# Fitting a nanobody to the putative isomerase YddE

This site on the putative isomerase YddE, from Oxalobacteraceae, poses a mixed chemical problem. A helix carries acidic side chains beside hydrophobic ones, while nearby loops present aromatic rings, an arginine and exposed backbone. A binder must cover the nonpolar surface and compensate polar groups for the water they lose.

Target sequence: MIVHLLKCFGAEPGGGNAALVVENDGGSEAERQRFARERQVSACVFIDRQADGMVVLDYFYPHTRSPLCLHATLAAAHVLLTPPGAPATLTVTTAMRGQALQLLRSAEGLFISLAPQPAPAVTVEKYVPSELMGQHMQLLSPPVVASVGSPKLLLEVADRTTLRALRPNLELIADWSALHQVSGCYAYCRTGNNTYEGRNFNHLDPAQEDSATGVAAGALAWHLQRSLSLHQGHVTQQPCLIEVQYSRGEIRVGGMVQGST

Starting nanobody: ELQLVESGGGLVQAGGSLTVSCAASGFIFSDYFMGWSRQAPGKERELVAAILANGRAVYADTVKGRFTISRDNAKNTLYLQMNSLKPEDTAMYYCAAWFDGSASGDGEGFRYWGQGTQVTVSG

The two are predicted to dock like this:
């Protein structure tokens, strides 16, 4: 059994969301779940290499198995595509759903190819953003739900000062999200020509705010129809940078992957 | 392995009441959002009620005041009490479980579904 501790989407050396990548464990689902529970890393991904050459990814949070986890997939891509002689592209499947994923290594780094998904048809009443955020909201564009795997209510605010000061009503966000089948809110602002900053709100405990939300970055790039660089994690003190390539209706989400010793 | 098994469906007269239940196994029940969706013939599946991990209940406007969702963590069972039933409530009712996303926010928004239980409201 080989275990890699990697950090994904870090904007600085040593930063990012942690993932464990496990090779050659031979374990059952129950043993893998126990492994994830005992390690308490935000995500574990197990790489299964089948006899026919197929690569299968199996994802575990400490408390449940997951059909897909984007930053853990990026960590797996590092293990699979960066050794000498490794291919530049690889199609893998997920254990729970048999979903095909394309992993890519290029001059720009490691990327995961995502397809846009139909978003739930949600009419967002004018008062909803202010209620969810627990303050008067003056959005720069109409709120919209977009998805590349996890539907997000996208909320454009004026600047990073406004964004970083948000203290949303997390319980109302959870209620609204459950009812409309949306995975929370993503508040963002433009900070440069193709540069943005964002915050993800799909948690009930403020201490659980995500430092990097790749599926939200992908949803935003699809909505805007453009490539972008997305900064996240200022308020979590874990600065992250997500790179999104938009080309010909395809979304590729990538970022730095680094070992932690 | 995660399993959701619905029961309690059947035929009921308009204005009547019915309780459907969902037995859950293979996961930590209290960590999940749980809910009921329904699918009428020729219609898309819609969420009618959910109970969040913190115990809060939410309802679609079409059932608010008539339906009550609850869960028993000791029995790993989700309930939907349906009162004042209308012919429009006729559907296959599915138990659902989904993760609240607090671990990373980067997971796919996914749902586990049961096989469903039929509720038919006549008259």
């Amino acid at each position: 059994m080989i275990v890699h501790l990697l950090k994904c989407f870090g904007a600085e050396p040593g930063g990012g969301n942690a993932a464990l990548v496990v090779e050659n464990d031979g374990g059952s689902e129950a043993e893998r779940q126990r492994f994830a529970r005992e390690r308490q890393v935000s995500a574990c991904v197990f790489i299964d290499r089948q006899a026919d050459g197929m690569v299968v990814l199996d994802y575990f949070y400490p408390h449940t198995r997951s059909p897909l986890c984007l930053h853990a997939t990026l960590a797996a891509a590092h293990v699979l595509l960066t050794p000498p002689g490794a291919p530049a592209t690889l199609t893998v499947t997920t254990a729970m759903r048999g979903q095909a994923l394309q992993l890519l290594r290029s001059a720009e780094g490691l990327f995961i190819s995502l397809a846009p998904q139909p978003a739930p048809a949600v009419t967002v009443e004018k008062y909803v953003p202010s209620e969810l955020m627990g303050q008067h909201m003056q959005l720069l564009s109409p709120p919209v739900v977009a998805s590349v795997g996890s539907p997000k209510l996208l909320l454009e605010v004026a600047d990073r000062t406004t964004l970083r000061a948000l203290r949303p009503n997390l319980e109302l966000i959870a209620d609204w999200s459950a009812l409309h089948q949306v995975s929370g809110c993503y508040a963002y602002c433009r900070t440069g020509n193709n540069t943005y900053e964002g915050r993800n709100f799909n948690h009930l405990d403020p201490a659980q705010e995500d430092s990097a939300t790749g599926v939200a970055a992908g949803a935003l790039a699809w909505h805007l129809q453009r490539s972008l660089s997305l900064h996240q994690g200022h308020v979590t003190q874990q600065p992250c940078l997500i790179e999104v390539q938009y080309s010909r209706g395809e979304i590729r989400v990538g970022g730095m992957v680094q070992g932690s010793t | 392995e995660l399993q959701l098994v619905e029961s309690g469906g059947g035929l009921v007269q308009a204005g009547g009441s019915l309780t459907v239940s969902c037995a859950a196994s293979g996961f930590i029940f209290s960590d999940y959002f749980m809910g009921w969706s329904r699918q009428a013939p020729g219609k898309e599946r819609e969420l009618v009620a959910a109970i969040l991990a913190n115990g809060r209940a939410v309802y679609a406007d079409t059932v608010k005041g008539r339906f009550t969702i609850s869960r028993d963590n000791a029995k790993n069972t989700l309930y939907l009490q349906m009162n004042s039933l209308k012919p429009e409530d006729t559907a296959m009712y599915y138990c659902a479980a989904w993760f609240d996303g607090s671990a990373s926010g980067d997971g796919e928004g996914f749902r586990y579904w049961g096989q469903g239980t039929q509720v038919t409201v006549s008259g």

All structures and outcomes here are model predictions, untested by experiment. Numbering runs sequentially along each chain, without an antibody scheme. Each mutant is compared with the parent sequence, the best design so far, and its substitutions are kept only where stated.

## 1. Arg111Gln

Binder Arg111, in the CDR3 loop, grazes target Ala178 and Gln181. Against the target, Arg111Gln makes for a worse predicted binder. The model cannot place the mutant reliably, and such faint original contacts do not explain why.

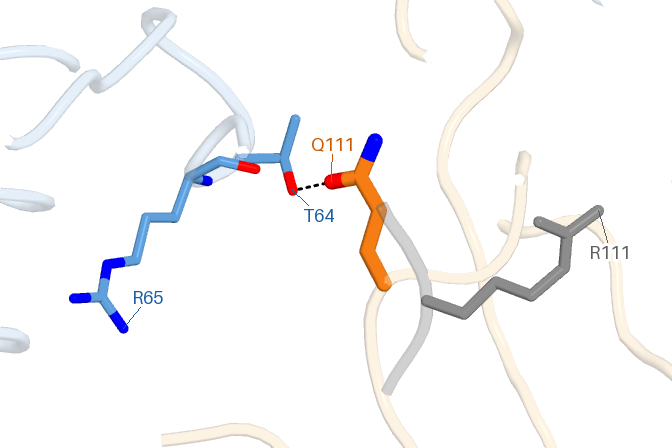
Arg111Gln near target Thr64 and Arg65, with the old side chain in gray overlaid on the new pose, the new one in orange and target residues in blue. Throughout, dashed lines are the polar contacts of just the one model drawn; only those that persist from model to model count as bonds in the text.

## 2. Arg56Trp+Asp106Ala

Binder Arg56, in CDR2, forms salt bridges with target Glu171 and Asp175. In CDR3, Asp106 hydrogen-bonds to the target backbone at Leu70, His71, Gly214 and Val215. The prediction for this pair is affinity-reducing. No dependable pose emerges, and losing either charged group could be responsible.

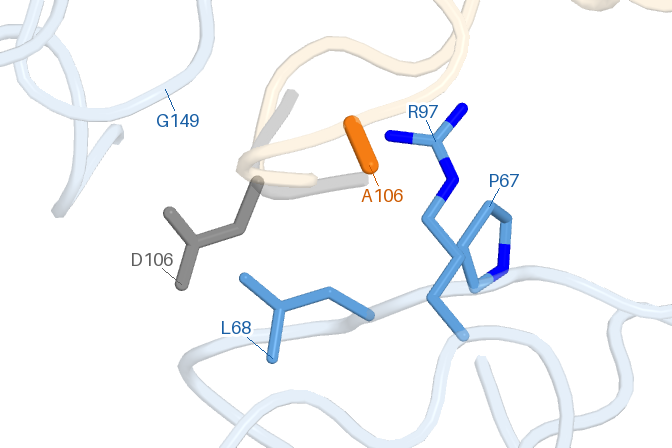
Asp106Ala, overlaid on the new pose, with target Pro67, Leu68 and Arg97.

## 3. Val58Pro

Binder Val58, in CDR2, rests against Asp175 on the target helix. Predicted affinity for the Val58Pro variant goes up sharply, and it becomes the parent sequence. Proline also reaches target Leu179, while binder Gly107 gains a backbone hydrogen bond to target Tyr61. The ring may help by restraining the backbone in a suitable shape.

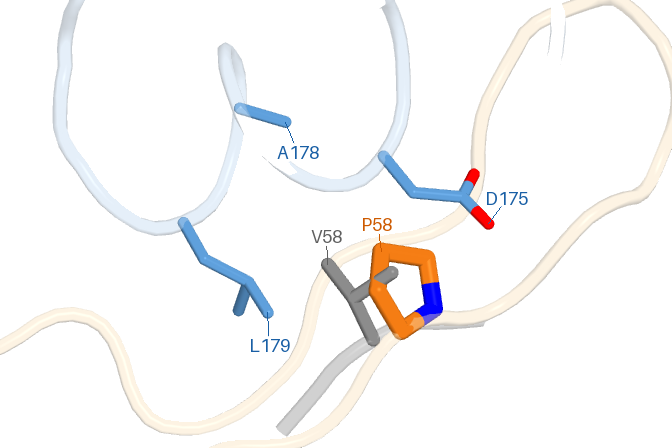
Val58Pro with target Asp175, Ala178 and Leu179.

## 4. Pro58Val+Ser104Gly

Binder Pro58 lies against target Asp175 and Leu179; CDR3 Ser104 skims target residues including Ser42 and Tyr61. Carrying both substitutions, the binder forms a weaker modelled interaction than the parent sequence does. Gly104 hydrogen-bonds through its backbone to target Ser42. Valine keeps proline's partners, so added flexibility at either position is a plausible cause.

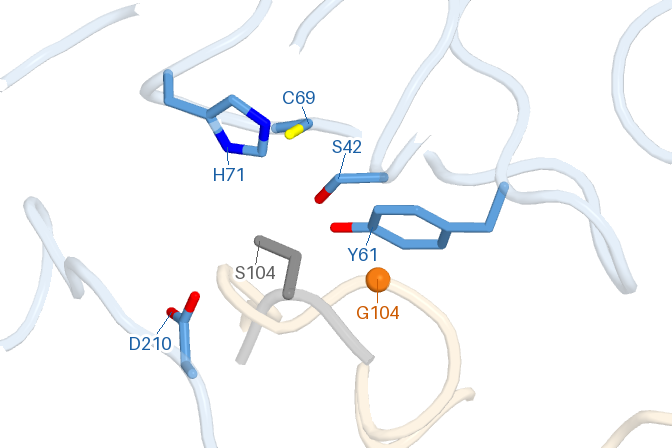
Ser104Gly with target Ser42, Tyr61 and His71.

## 5. Asp100Gln+Asp106Trp

In CDR3, Asp100 brushes target Asn202, while Asp106 bonds to target backbone around His71 and Gly214. According to the model, this pair likely diminishes binding greatly. The pose is uncertain. Tryptophan probably fits poorly where a small carboxylate sat, although Asp100Gln may contribute.

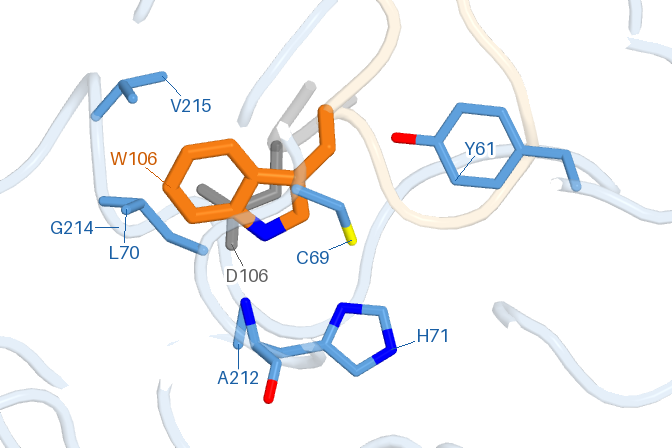
Asp106Trp with target Leu70, His71, Gly214 and Val215.

## 6. Ser104Tyr

Binder Ser104 makes only glancing contacts, including one with target Tyr61. Ser104Tyr makes for an essentially unchanged binder in the prediction. Tyrosine settles against target Tyr61 and Thr64, and binder Gly101 and Ser102 gain backbone hydrogen bonds to target Asn202. The cost of shedding water or rearranging the loop may cancel these gains.

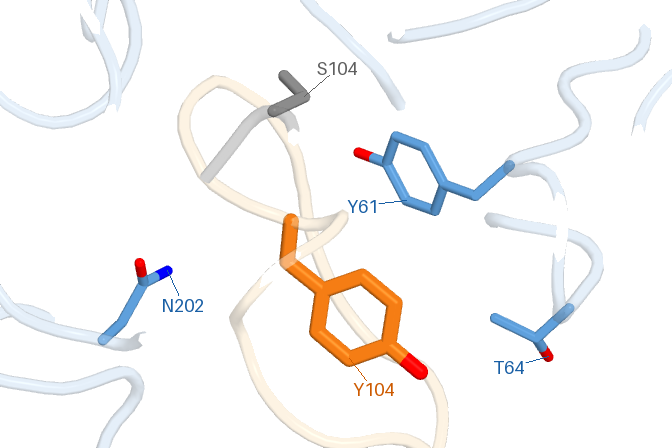
Ser104Tyr, overlaid on the new pose, with target Tyr61, Thr64 and Asn202.

## 7. Asp106Trp+Arg111Asn

Binder Asp106 engages target backbone around His71 and Gly214, and Arg111 now leans on target Gln181. The computed verdict is strongly affinity-reducing. The binder shifts, with Trp106 only grazing target Leu68 and Asn111 hydrogen-bonding to Gln181. Loss of the aspartate's network is a likely cause, though it is not isolated.

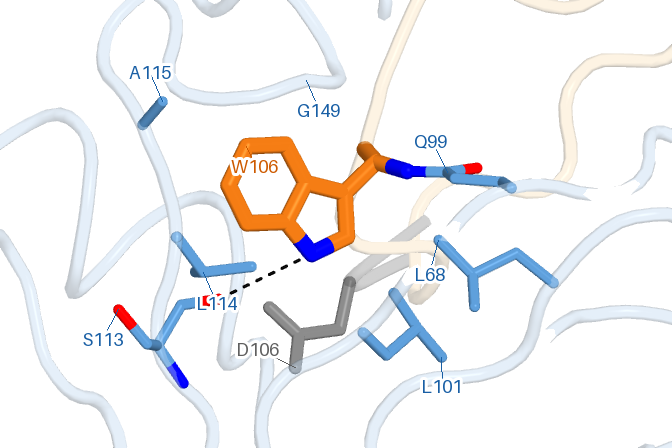
Asp106Trp, overlaid on the new pose, with target Leu68, Gln99 and Gly149.

## 8. Arg56Tyr

Binder Arg56 pairs with the carboxylates of target Glu171 and Asp175. Predicted affinity for the Arg56Tyr variant drops steeply. No reliable pose is found. This lone substitution suggests that the acidic patch needs a positive partner, which a neutral ring cannot supply.

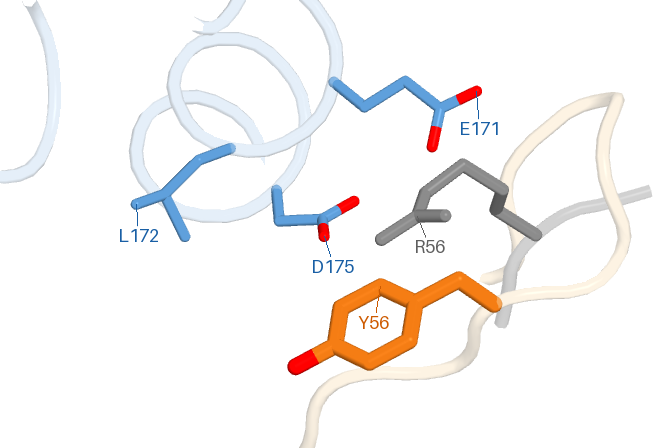
Arg56Tyr with target Glu171, Leu172 and Asp175.

## 9. Asp100Ala

Binder Asp100 has only marginal contact with target Asn202. With Asp100Ala, the modelled interaction is far weaker than that of the parent sequence. Alanine still brushes Asn202, but binder Glu108 loses backbone hydrogen bonds to target Ser66 and Leu68, and binder Asp106 loses its packing against target Thr213. Asp100 may therefore hold CDR3 in shape for its neighbours.

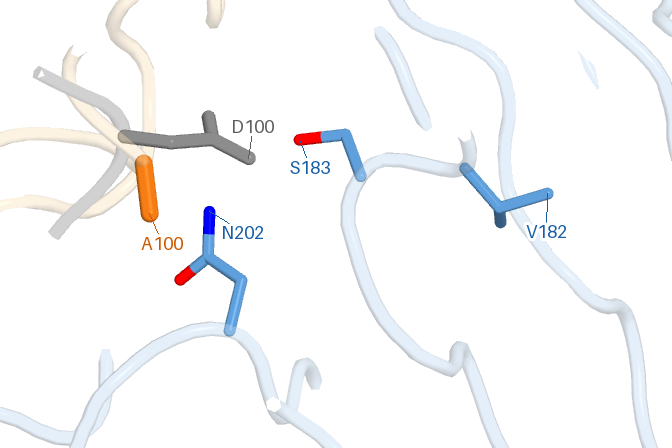
Asp100Ala with target Val182, Ser183 and Asn202.

## 10. Phe99Ala+Gly105Leu

In CDR3, Phe99 covers target His63 and Thr64, while Gly105 lightly meets target residues including Asn202 and Asp210. The model indicates that the pair likely diminishes binding severely. The mutant has no trustworthy placement. Removing the ring may cost packing, and leucine may crowd a space suited to glycine.

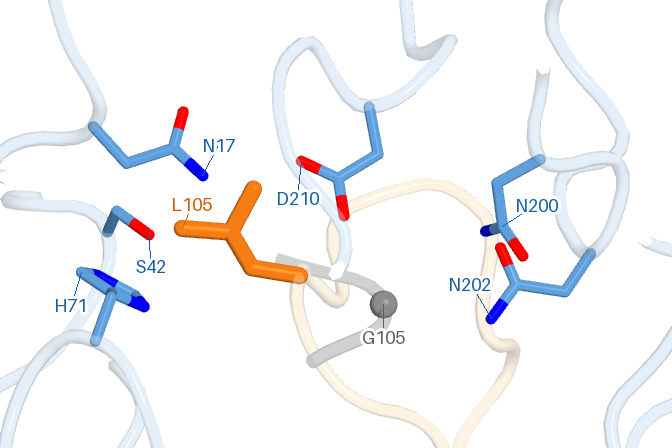
Gly105Leu with target Asn200, Asn202 and Asp210.

## 11. Ala50Arg+Asp106Arg

Binder Ala50, in CDR2, just reaches target Ala178; Asp106 bonds to target backbone around His71 and Gly214. Together the substitutions make for a far worse predicted binder. Its pose is unresolved. Arginine's side chain cannot accept hydrogen bonds from backbone amides as aspartate's does, and bulk at either position may also interfere.

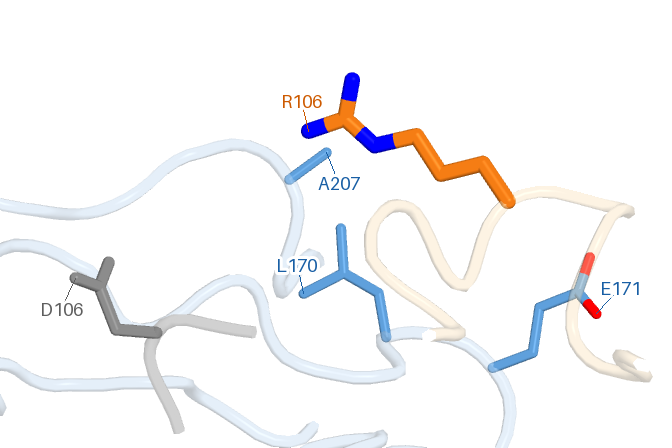
Asp106Arg, overlaid on the new pose, with target Leu170, Glu171 and Ala207.

## 12. Ser102Arg+Gly107Phe

Both CDR3 residues meet target Tyr61, Ser102 through packing and Gly107 through a backbone hydrogen bond. The model classes the pair as affinity-reducing. Arg102 now contacts target Ala174 and Phe107 target Pro67, but binder Phe99, Asp106 and Glu108 all lose contacts. The larger side chains may distort the loop.

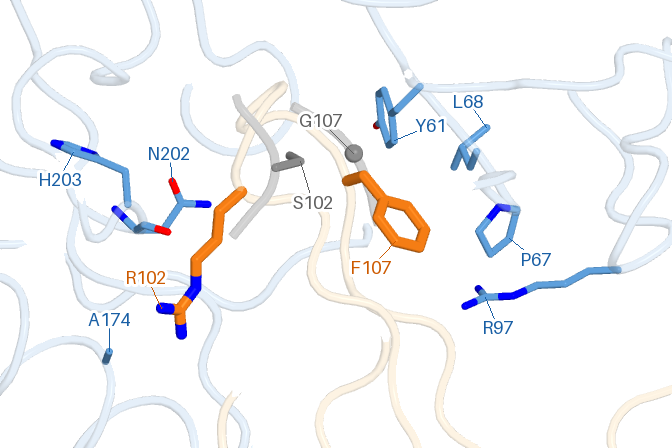
Ser102Arg+Gly107Phe with target Tyr61, Pro67 and Ala174.

## 13. Arg56Phe+Phe99Trp

Binder Arg56 bridges to target Glu171 and Asp175, and Phe99 rests on target His63 and Thr64. Predicted affinity for this variant falls a long way. No convincing pose results. The missing charge could suffice, as with Arg56Tyr, so the effect of Trp99 remains unknown.

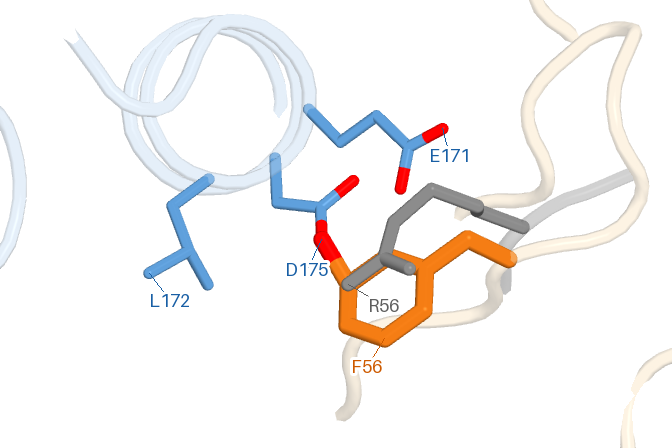
Arg56Phe with target Glu171, Leu172 and Asp175.

## 14. Phe110Glu

Binder Phe110, in CDR3, lies across target Pro67, Met96 and Arg97. Carrying Phe110Glu, the binder forms a stronger predicted interaction, and the substitution joins Pro58 in the parent sequence. Glutamate keeps the Met96 contact and adds a salt bridge to Arg97. Complementing that charge appears more useful than covering it with a ring.

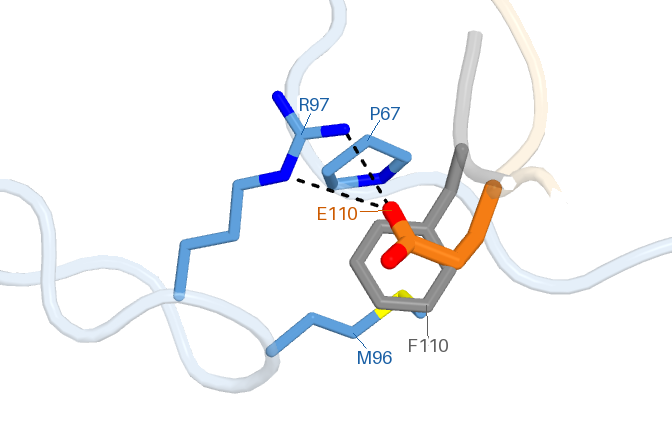
Phe110Glu with target Pro67, Met96 and Arg97.

## 15. Ser104Tyr+Arg111Tyr

Binder Ser104 now has no steady partner, while Arg111 rests against target Gln181. By the model's account, the pair likely enhances binding, and both substitutions are kept. Tyr104 lies against target Tyr61 and Thr64, its backbone hydrogen-bonding to Tyr61. Tyr111 only skims target Ala178 and Gln181, and binder Asp106 loses part of its network. Aromatic packing may help, but Ser104Tyr alone was neutral in an earlier parent sequence, so the credit cannot be assigned.

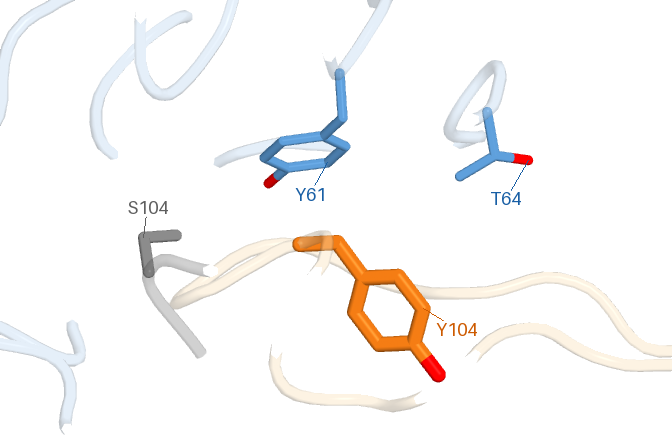
Ser104Tyr, overlaid on the new pose, with target Tyr61 and Thr64.

## 16. Ala103Pro+Glu108Met

In CDR3, Ala103 grazes target Tyr61. Binder Glu108 forms a salt bridge with target Arg97 and backbone hydrogen bonds with target Ser66 and Leu68. This pair makes for a worse binder in the model. Met108 keeps the backbone bonds without the salt bridge, and Pro103 meets target Ser42. Binder Gly101 and Ser102 lose their bonds to target Asn202, suggesting that proline may bend this stretch unfavourably.

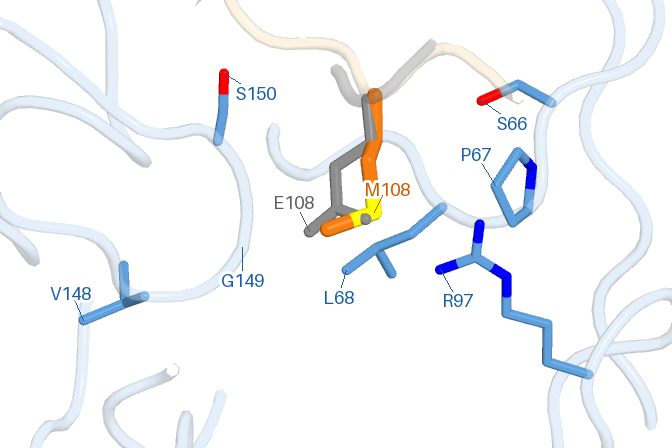
Glu108Met with target Ser66, Leu68 and Arg97.

## 17. Ala53Thr+Glu108Met

Binder Ala53, in CDR2, has no steady target contact. Glu108 pairs with target Arg97 and lies along target Pro67, Leu68 and Gly149. The prediction is affinity-enhancing, and both substitutions are kept. Met108 retains that packing and its backbone bonds, and now lies against Arg97; Thr53 still has no steady partner. Methionine may suit this largely nonpolar patch, which would implicate Pro103 in the previous result, but an indirect benefit from Thr53 is also possible.

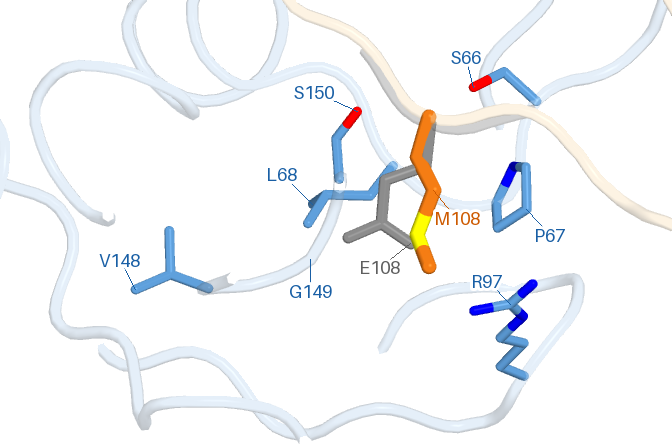
Glu108Met with target Pro67, Leu68, Arg97 and Gly149.

## What the target wants from a binder

The best design overall carries Ala53Thr+Val58Pro+Ser104Tyr+Glu108Met+Phe110Glu+Arg111Tyr. It is predicted to bind far better than the starting nanobody, with a confidently modelled interface.

Final sequence: ELQLVESGGGLVQAGGSLTVSCAASGFIFSDYFMGWSRQAPGKERELVAAILTNGRAPYADTVKGRFTISRDNAKNTLYLQMNSLKPEDTAMYYCAAWFDGSAYGDGMGEYYWGQGTQVTVSG

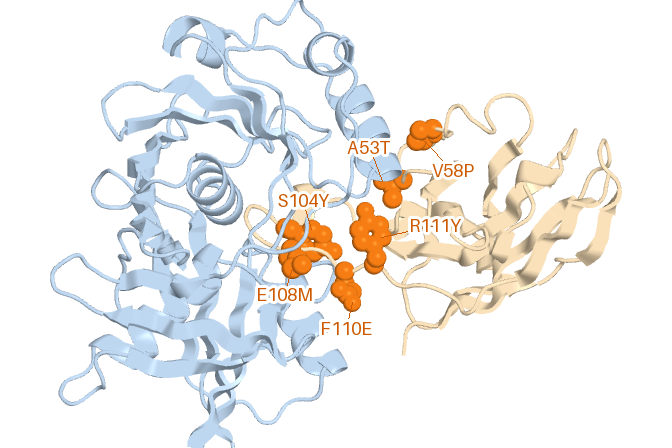
The final complex, with the target in pale blue, the binder in pale orange and side chains that differ from the start as orange spheres.

Along the target helix, the predictions favour a positive binder Arg56 facing Glu171 and Asp175, with a rigid Pro58 beside it. Across the target loops, they favour an acidic binder Glu110 opposite Arg97. They also appear to favour a small carboxylate at binder position 106, against the target backbone at His71 and Gly214, although that position is never changed alone.

Binder Phe99, Tyr104, Met108 and Tyr111 supply aromatic or nonpolar packing in the best design, with their individual contributions unresolved. The CDR3 backbone bonds to target Tyr61, Ser66, Leu68 and Asn202, so loop shape probably matters, and the predictions favour keeping binder Asp100 despite its scant contact.

On the binder, the predictions argue against an aromatic residue at 56 and alanine at 100. Less certainly, because the evidence comes from paired substitutions, they disfavour replacing Asp106 or Phe99, adding bulk at 50, 102, 105 or 107, and placing proline at 103.